# Nanobody design against biotin carboxyl carrier protein

The target was the biotin carboxyl carrier protein of acetyl-CoA carboxylase from Clostridia.

Target sequence: MDINDIYRIIDKFDASGCSELNLEMNGVCLGLKKTMHEAKCDVPVKKDNVRINTEQEQTVTTIQDVQPQSDEHIKEIKAPLVGTFYTAAGPDEEPFVKPGQSVHAGDVIGIIEAMKLMNEVTADCDGTVKEVAAENGTMVEYGQPLVILN

Starting nanobody: QVQLVESGGGLVQAGGSLRLSCAASGSPSYGDVMGWYRQAPGKERELVAAITFPGSTEYADSVKGRFTISRDNAKNTVYLQMNSLKPEDTAVYYCNFEKGVFSNKRLYGEDYWGKGTPVTVSS

Backbone model:
């Protein structure tokens, strides 16, 4: 699955009227949810939510590029989608994480704005932040390192 | 705690225009969503228009092309320009502010609602 396939999926999701899409393929997990203001104020069943599938864990072995041995214990939290990366909750707010800070799985480390949606980026494992690899307010690509953990 | 100060509204003839504003206290967040809902007598409250911090907008079908939502992030203020008003637009318009809050390493939303601004469109 490449970036162009992800763009097509996002376009279809945005046009489909679905409020949530979960997809897992080839070791890629894609979760899309529209943050709709109407869902906060109204009876919860205004629209049917259409799901493509019940989440299934599929692991597909891929040919991996050989990495230098010096990287073997470095964990990277990578962009789950293309979009604009924010390191803080707002322009006047402190960053979600800083170098030297401990994080646990599920902790918010950033936000990606993509195609009218704000998406939380969370740590997928425990660790200590080595560096924040992407700048606030910049476009990031699928799989681009955002936060590097020790 | 966020305070919302609404202004605008009132009585206008069909075909006229009004501009609503809603100023929120505090600092803006990238995850903020601001907008208006309206409720006519005997009807459910419905979305009119919403705008995100980056400027993405959404409109109800009934107001597309006639209403324009915009925001001033420096003033944390949202505006609704209502043109070509119809008697069917008569309702109480409520400012809504969904504030993004980061606390305890989590993001969550806090909803704030204005007191409501009556708009009456006469034939």
């Amino acid at each position: 699955m490449d970036i162009n396939d992800i763009y097509r999926i996002i376009d279809k999701f945005d046009a489909s009227g679905c409020s949530e899409l979960n997809l897992e393929m080839n070791g890629v997990c894609l979760g899309l949810k529209k943050t709709m203001h109407e869902a906060k104020c109204d009876v919860p069943v205004k629209k049917d939510n259409v799901r493509i599938n019940t989440e299934q864990e599929q692991t597909v072995t891929t040919i991996q590029d050989v990495q230098p041995q010096s990287d073997e214990h470095i964990k990277e939290i990578k962009a789950p989608l293309v979009g604009t990366f924010y390191t803080a909750a707002g322009p006047d707010e402190e960053p979600f994480v800083k170098p030297g800070q401990s994080v646990h799985a599920g902790d918010v480390i950033g936000i990606i704005e993509a195609m009218k949606l704000m998406n939380e980026v969370t740590a997928d494992c425990d660790g200590t932040v080595k560096e924040v690899a992407a700048e606030n307010g910049t476009m990031v690509e699928y799989g681009q390192p955002l936060v590097i953990l020790n | 705690q966020v305070q919302l100060v609404e202004s605008g509204g009132g009585l206008v003839q069909a075909g006229g225009s009004l501009r609503l504003s809603c100023a929120a206290s505090g600092s803006p967040s990238y995850g903020d969503v601001m907008g208006w809902y309206r409720q006519a007598p005997g009807k459910e409250r419905e979305l009119v228009a919403a705008i995100t911090f980056p400027g993405s907008t959404e409109y109800a079908d009934s107001v597309k092309g006639r209403f324009t939502i915009s925001r001033d992030n420096a003033k944390n203020t949202v505006y609704l320009q209502m043109n070509s008003l119809k008697p069917e637009d008569t309702a109480v318009y409520y400012c809504n502010f969904e504030k993004g809050v980061f606390s305890n390493k989590r993001l969550y939303g806090e909803d704030y609602w204005g007191k409501g601004t009556p708009v009456t469109v006469s034939s």

Every structure and binding outcome here was predicted, and none was measured.

## Trial 1: Y30→F

The model indicated that Y30→F weakened the interface. In the starting design, the first parent, this CDR1 tyrosine lay against target Y86 and the A88–P91 loop, with a backbone hydrogen bond to A89 and another hydrogen bond to N136. Phenylalanine kept the ring, yet the variant could not be placed reliably, suggesting that the hydroxyl mattered in this pose.

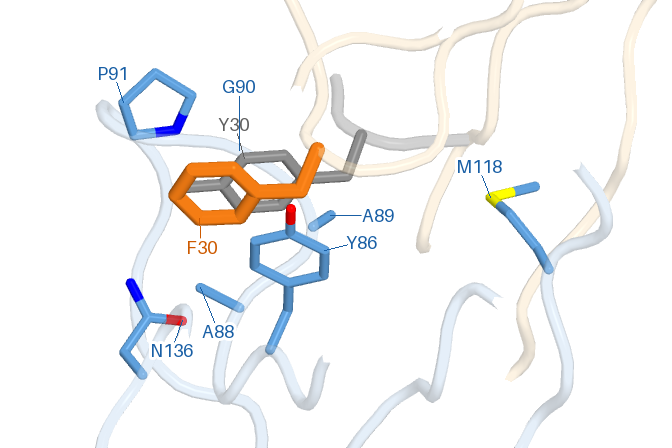
Binder Y30→F beside target Y86, A88–P91 and N136, with the old side chain gray, the new one orange and target residues blue. In every panel, a dashed line is a polar contact in that particular model; the text counts only contacts that most of the models share.

## Trial 2: P28→M and L107→I

Given P28→M and L107→I, the model expected diminished binding. In the parent, CDR1 P28 rested on target P91, and CDR3 L107 on target F96, I111 and E120. No dependable pose emerged. Losing proline's rigidity or moving leucine's branch nearer the backbone may have spoiled the fit, but the effects could not be separated.

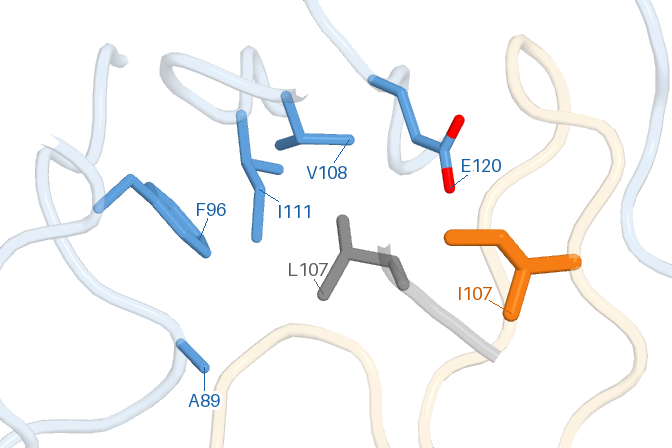
Binder L107→I overlaid on the parent's pose, near target F96, V108, I111 and E120.

## Trial 3: Y30→R

Applied to the parent, Y30→R was predicted to disfavor binding. A flexible, charged chain replaced the ring that had covered target Y86 and A88–P91, and the binder's placement became uncertain. This largely nonpolar surface probably offered arginine little compensation for burying its charge.

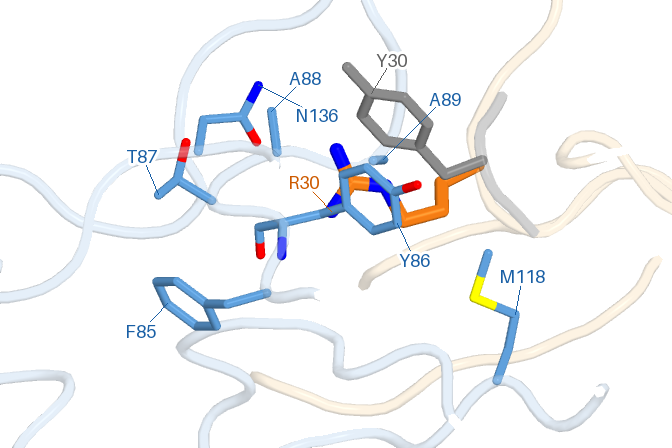
Binder Y30→R overlaid on the parent's pose, near target Y86, A88, A89 and N136.

## Trial 4: Y30→Q

Taken on its own, Y30→Q appeared to disfavor binding in the model. Glutamine could still form hydrogen bonds but offered no broad face to target Y86 and A88–P91, and no convincing complex formed. Polarity alone seemed insufficient here, and the starting design remained the parent.

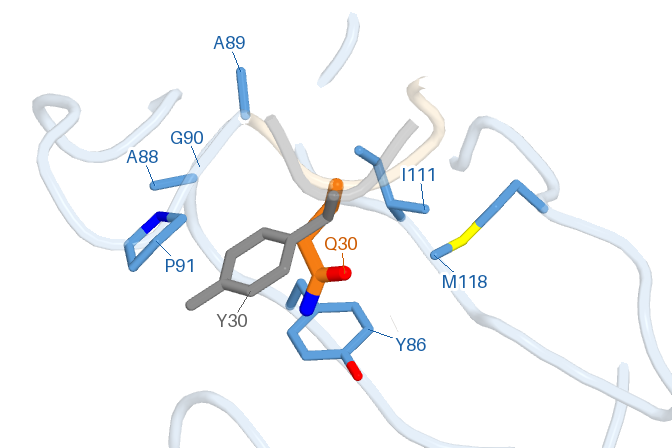
Binder Y30→Q overlaid on the parent's pose, near target Y86, A88–P91 and I111.

## Trial 5: P54→F and L107→F

The predicted affinity conferred by P54→F and L107→F far exceeded the parent's, and both were carried forward. In CDR2, P54 had touched target E113 and M118, while F54 also reached Y86 and K116. Its ring plausibly suited the tyrosine, the methionine and the hydrocarbon stems of the charged residues. In CDR3, F107 kept leucine's partners and added target A89, V108 and M118.

The pose shifted too. Binder S29 gained a hydrogen bond to the target A89 backbone, binder Y30 reached target I111, and binder F102 met target A89. Y30 lost its bond to target N136, so that bond was apparently dispensable in this pose. Neither mutation could be credited alone.

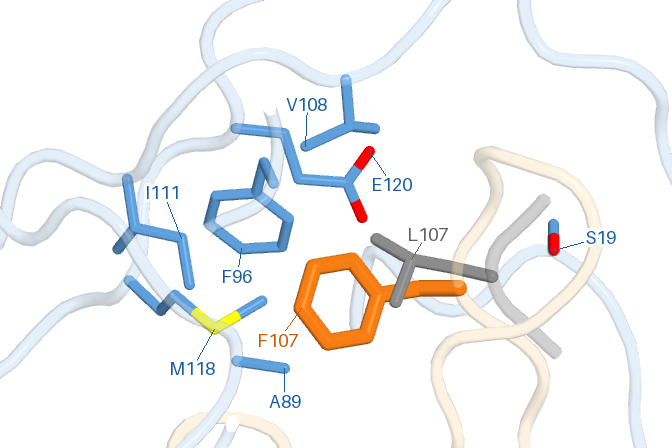
Binder L107→F near target F96, V108, I111 and M118, with the old binder overlaid on the new pose.

## Trial 6: A50→Y and G109→Y

The variant with A50→Y and G109→Y behaved in the model as a binder roughly equivalent to the parent, and was not kept. CDR2 position 50 made no lasting target contact with either side chain. CDR3 position 109, previously without a steady partner, only grazed target N22, M118 and E120 in a shifted pose. The added rings probably buried too little surface to matter.

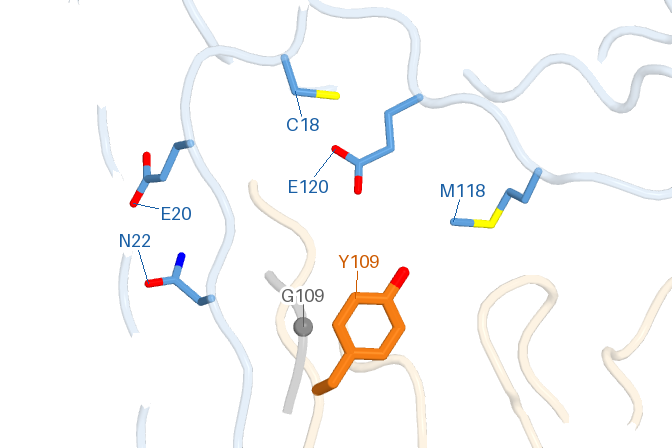
Binder G109→Y near target N22, M118 and E120.

## Trial 7: S27→T and F54→Y

The model indicated that S27→T with F54→Y greatly weakened the interface. In the parent, CDR1 S27 only brushed target D92 and E93, whereas binder F54 sat among target Y86, E113, K116 and M118. The variant had no reliable placement. A hydroxyl crowded into that site was a plausible cause, although threonine could also have contributed.

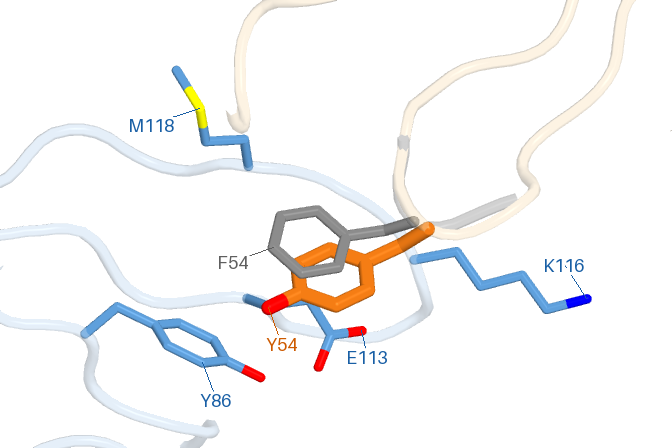
Binder F54→Y overlaid on the parent's pose, near target Y86, E113, K116 and M118.

## Trial 8: S56→I and E110→V

Given S56→I and E110→V, the model expected essentially unaltered binding, so the parent stayed. Although the pose moved, isoleucine in CDR2 leaned on target K116 as serine had, and CDR3 position 110 still lacked a steady contact. Extra hydrophobicity without new partners seemed to add nothing.

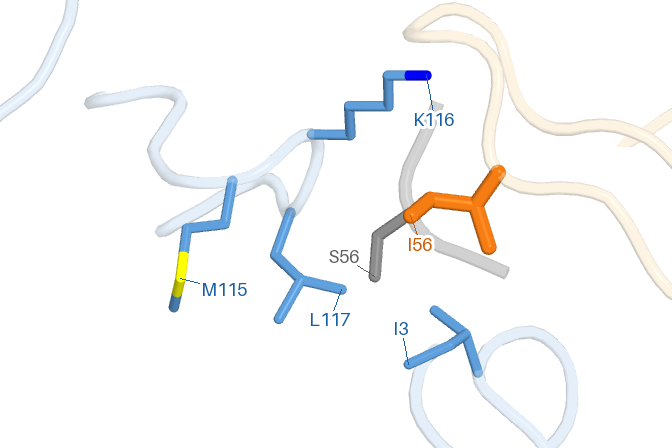
Binder S56→I near target M115, K116 and L117.

## Trial 9: G31→P and F107→N

Applied to the parent, G31→P and F107→N were predicted to strongly disfavor binding. CDR1 G31 had skimmed target A89 and M118, while binder F107 had covered the hydrophobic patch around target F96, V108 and I111. No trustworthy pose remained. Small, polar asparagine probably suited that patch poorly, and proline may have distorted the loop beside binder Y30.

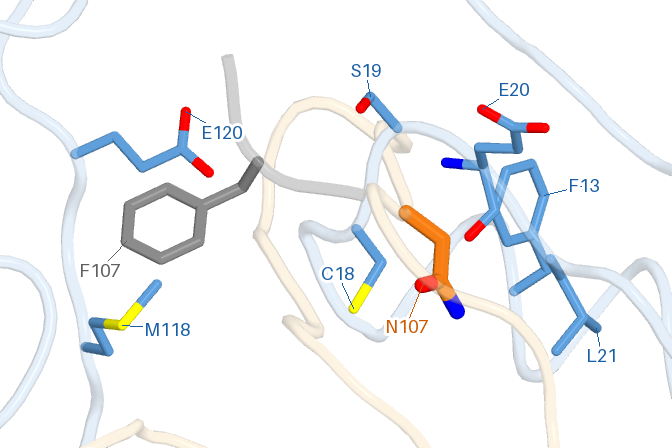
Binder F107→N overlaid on the parent's pose, with target C18–L21, M118 and E120.

## Trial 10: F54→Y and R106→V

Taken together, F54→Y and R106→V appeared to strongly disfavor binding in the model. CDR3 R106 had made only glancing contact with target V108, unlike the close fit of binder F54 against target Y86, E113, K116 and M118. The complex again became uncertain. Sharing this result with trial 7 pointed toward the tyrosine hydroxyl, although F54→Y was never tried alone.

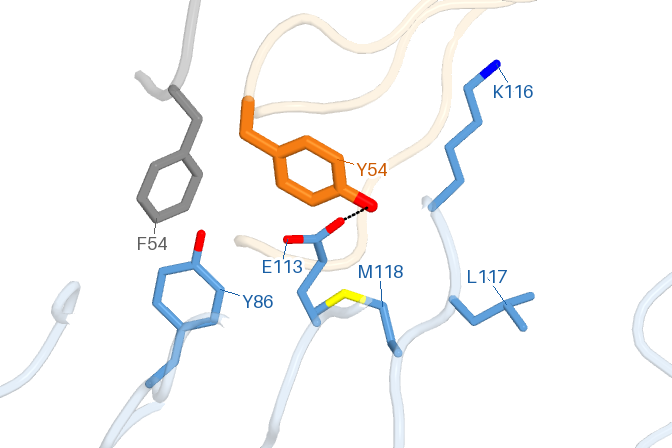
Binder F54→Y among target Y86, E113, K116 and M118.

## Trial 11: G55→D and S56→L

The predicted affinity conferred by G55→D and S56→L exceeded the parent's, and this CDR2 pair was carried forward. Binder position 55 only grazed target K116 before and after, while position 56 traded K116 for target L117 as the pose shifted. Leucine-to-leucine packing may have helped, as might aspartate's negative charge near the lysine, but neither effect was isolated.

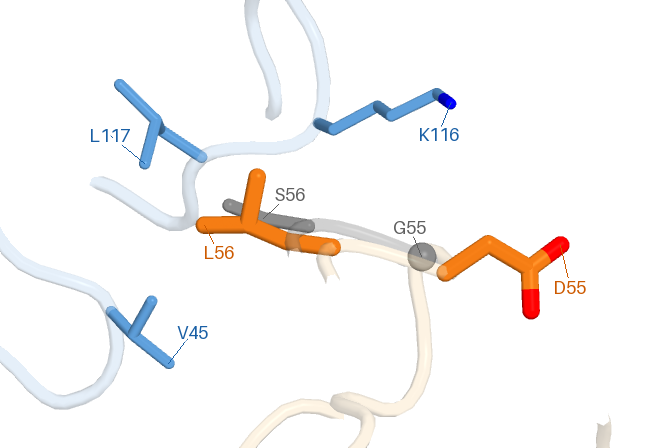
Binder G55→D and S56→L near target K116 and L117.

## Trial 12: P28→E and K105→A

The variant with P28→E and K105→A behaved in the model as a severely compromised binder. CDR3 K105 had lain against target D107 in a salt bridge and hydrogen-bonded to the backbones of target S102 and V108. Alanine could not supply those side-chain interactions, and glutamate put a charge where binder P28 had met target P91. Either change could explain why no credible pose was found.

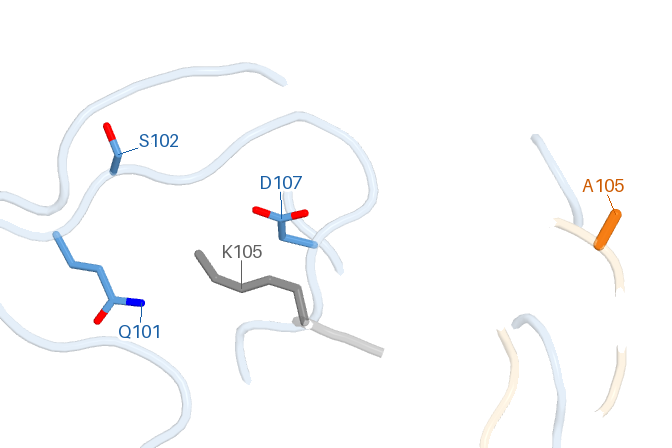
Binder K105→A overlaid on the parent's pose, near target Q101, S102 and D107.

## Trial 13: F53→D and E98→D

The model indicated that F53→D with E98→D greatly weakened the interface. CDR2 F53 had rested on target P91, a contact aspartate gave up, while CDR3 position 98 had no steady partner either way. In the shifted pose, binder F54 gained a backbone hydrogen bond to target K116 but left Y86. Binder S29 and K105 also lost their bonds to target A89 and S102, respectively. The ring on P91 may have braced the wider interface, though an indirect effect of E98→D remained possible.

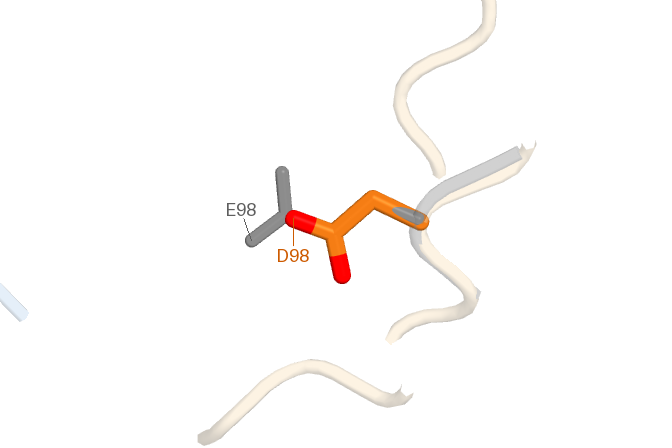
Binder E98→D with the old binder overlaid on the new pose and no target residue close enough to draw.

## Trial 14: Y30→N

Given Y30→N, the model expected sharply diminished binding. In this parent, Y30 touched target I111 as well as Y86 and A88–P91. Asparagine was probably too short and polar to span that surface, and the binder could no longer be positioned with confidence.

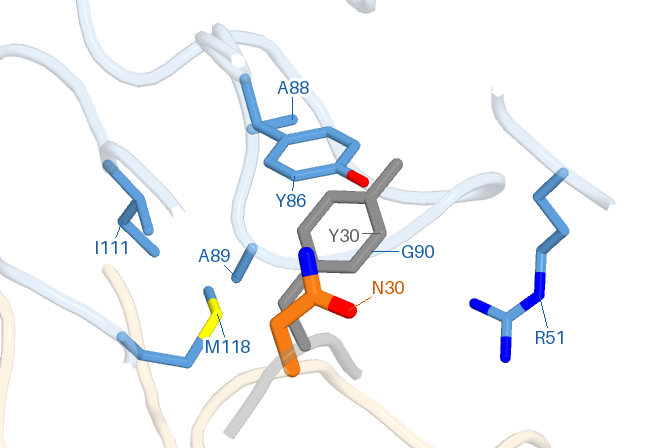
Binder Y30→N near target Y86, A88–G90 and I111.

## Trial 15: F107→L

Applied to the parent, the reversion F107→L was predicted to favor binding, and it was kept. Leucine retained target F96, V108, I111 and E120 but gave up A89 and M118. As the pose shifted, binder F102 left target A89 and V108, and binder K105 lost its bond to target S102. These losses did not explain the gain, though leucine may have fitted with less strain. The result suggested that P54→F had driven the improvement in trial 5.

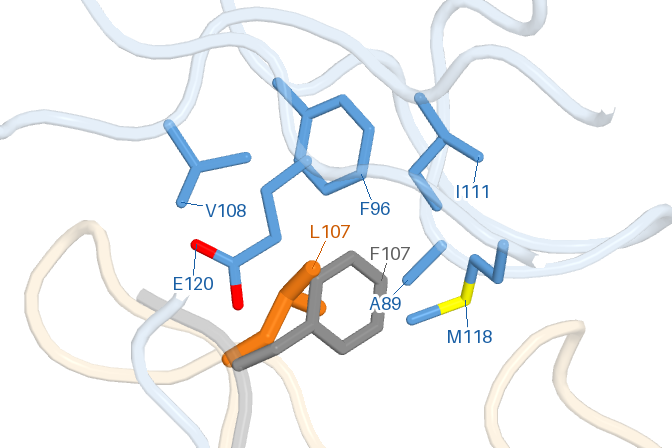
Binder F107→L near target F96, V108, I111 and E120, with the old binder overlaid on the new pose.

## Final design

The best design carried P54→F, G55→D and S56→L, and was predicted to bind far better than the start, with a confidently modelled interface.

Final sequence: QVQLVESGGGLVQAGGSLRLSCAASGSPSYGDVMGWYRQAPGKERELVAAITFFDLTEYADSVKGRFTISRDNAKNTVYLQMNSLKPEDTAVYYCNFEKGVFSNKRLYGEDYWGKGTPVTVSS

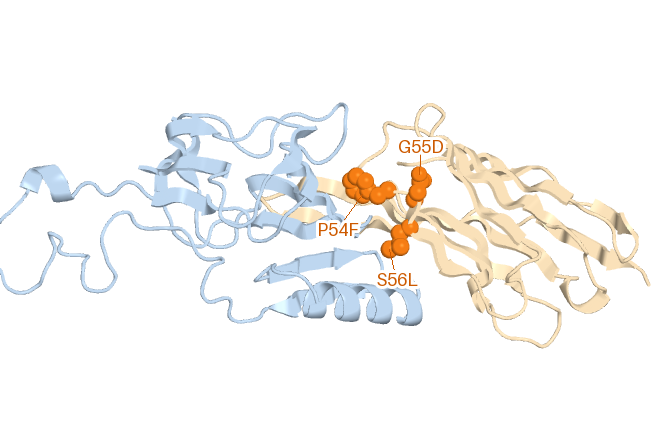
The final complex, with the target pale blue, the binder pale orange and the side chains changed from the start as orange spheres.

## What the target wants from a binder

The predictions favored tyrosine at binder position 30 against target Y86 and A88–P91, phenylalanine at 53 on target P91, and phenylalanine at 54 among target Y86, E113, K116 and M118. They also favored the binder pair D55 and L56 near target K116 and L117. In CDR3, they preferred leucine to phenylalanine at 107 on the target's F96, V108 and I111 patch, and supported keeping lysine at 105 beside target D107. Only positions 30 and 107 were tested by single mutations.

The predictions disfavored every tested replacement of binder Y30, as well as pairs that added a hydroxyl at 54, put small polar residues at 53 or 107, or replaced P28 along with K105 or L107. Aromatic or hydrophobic residues at the peripheral positions 50, 109 and 110 brought no predicted benefit.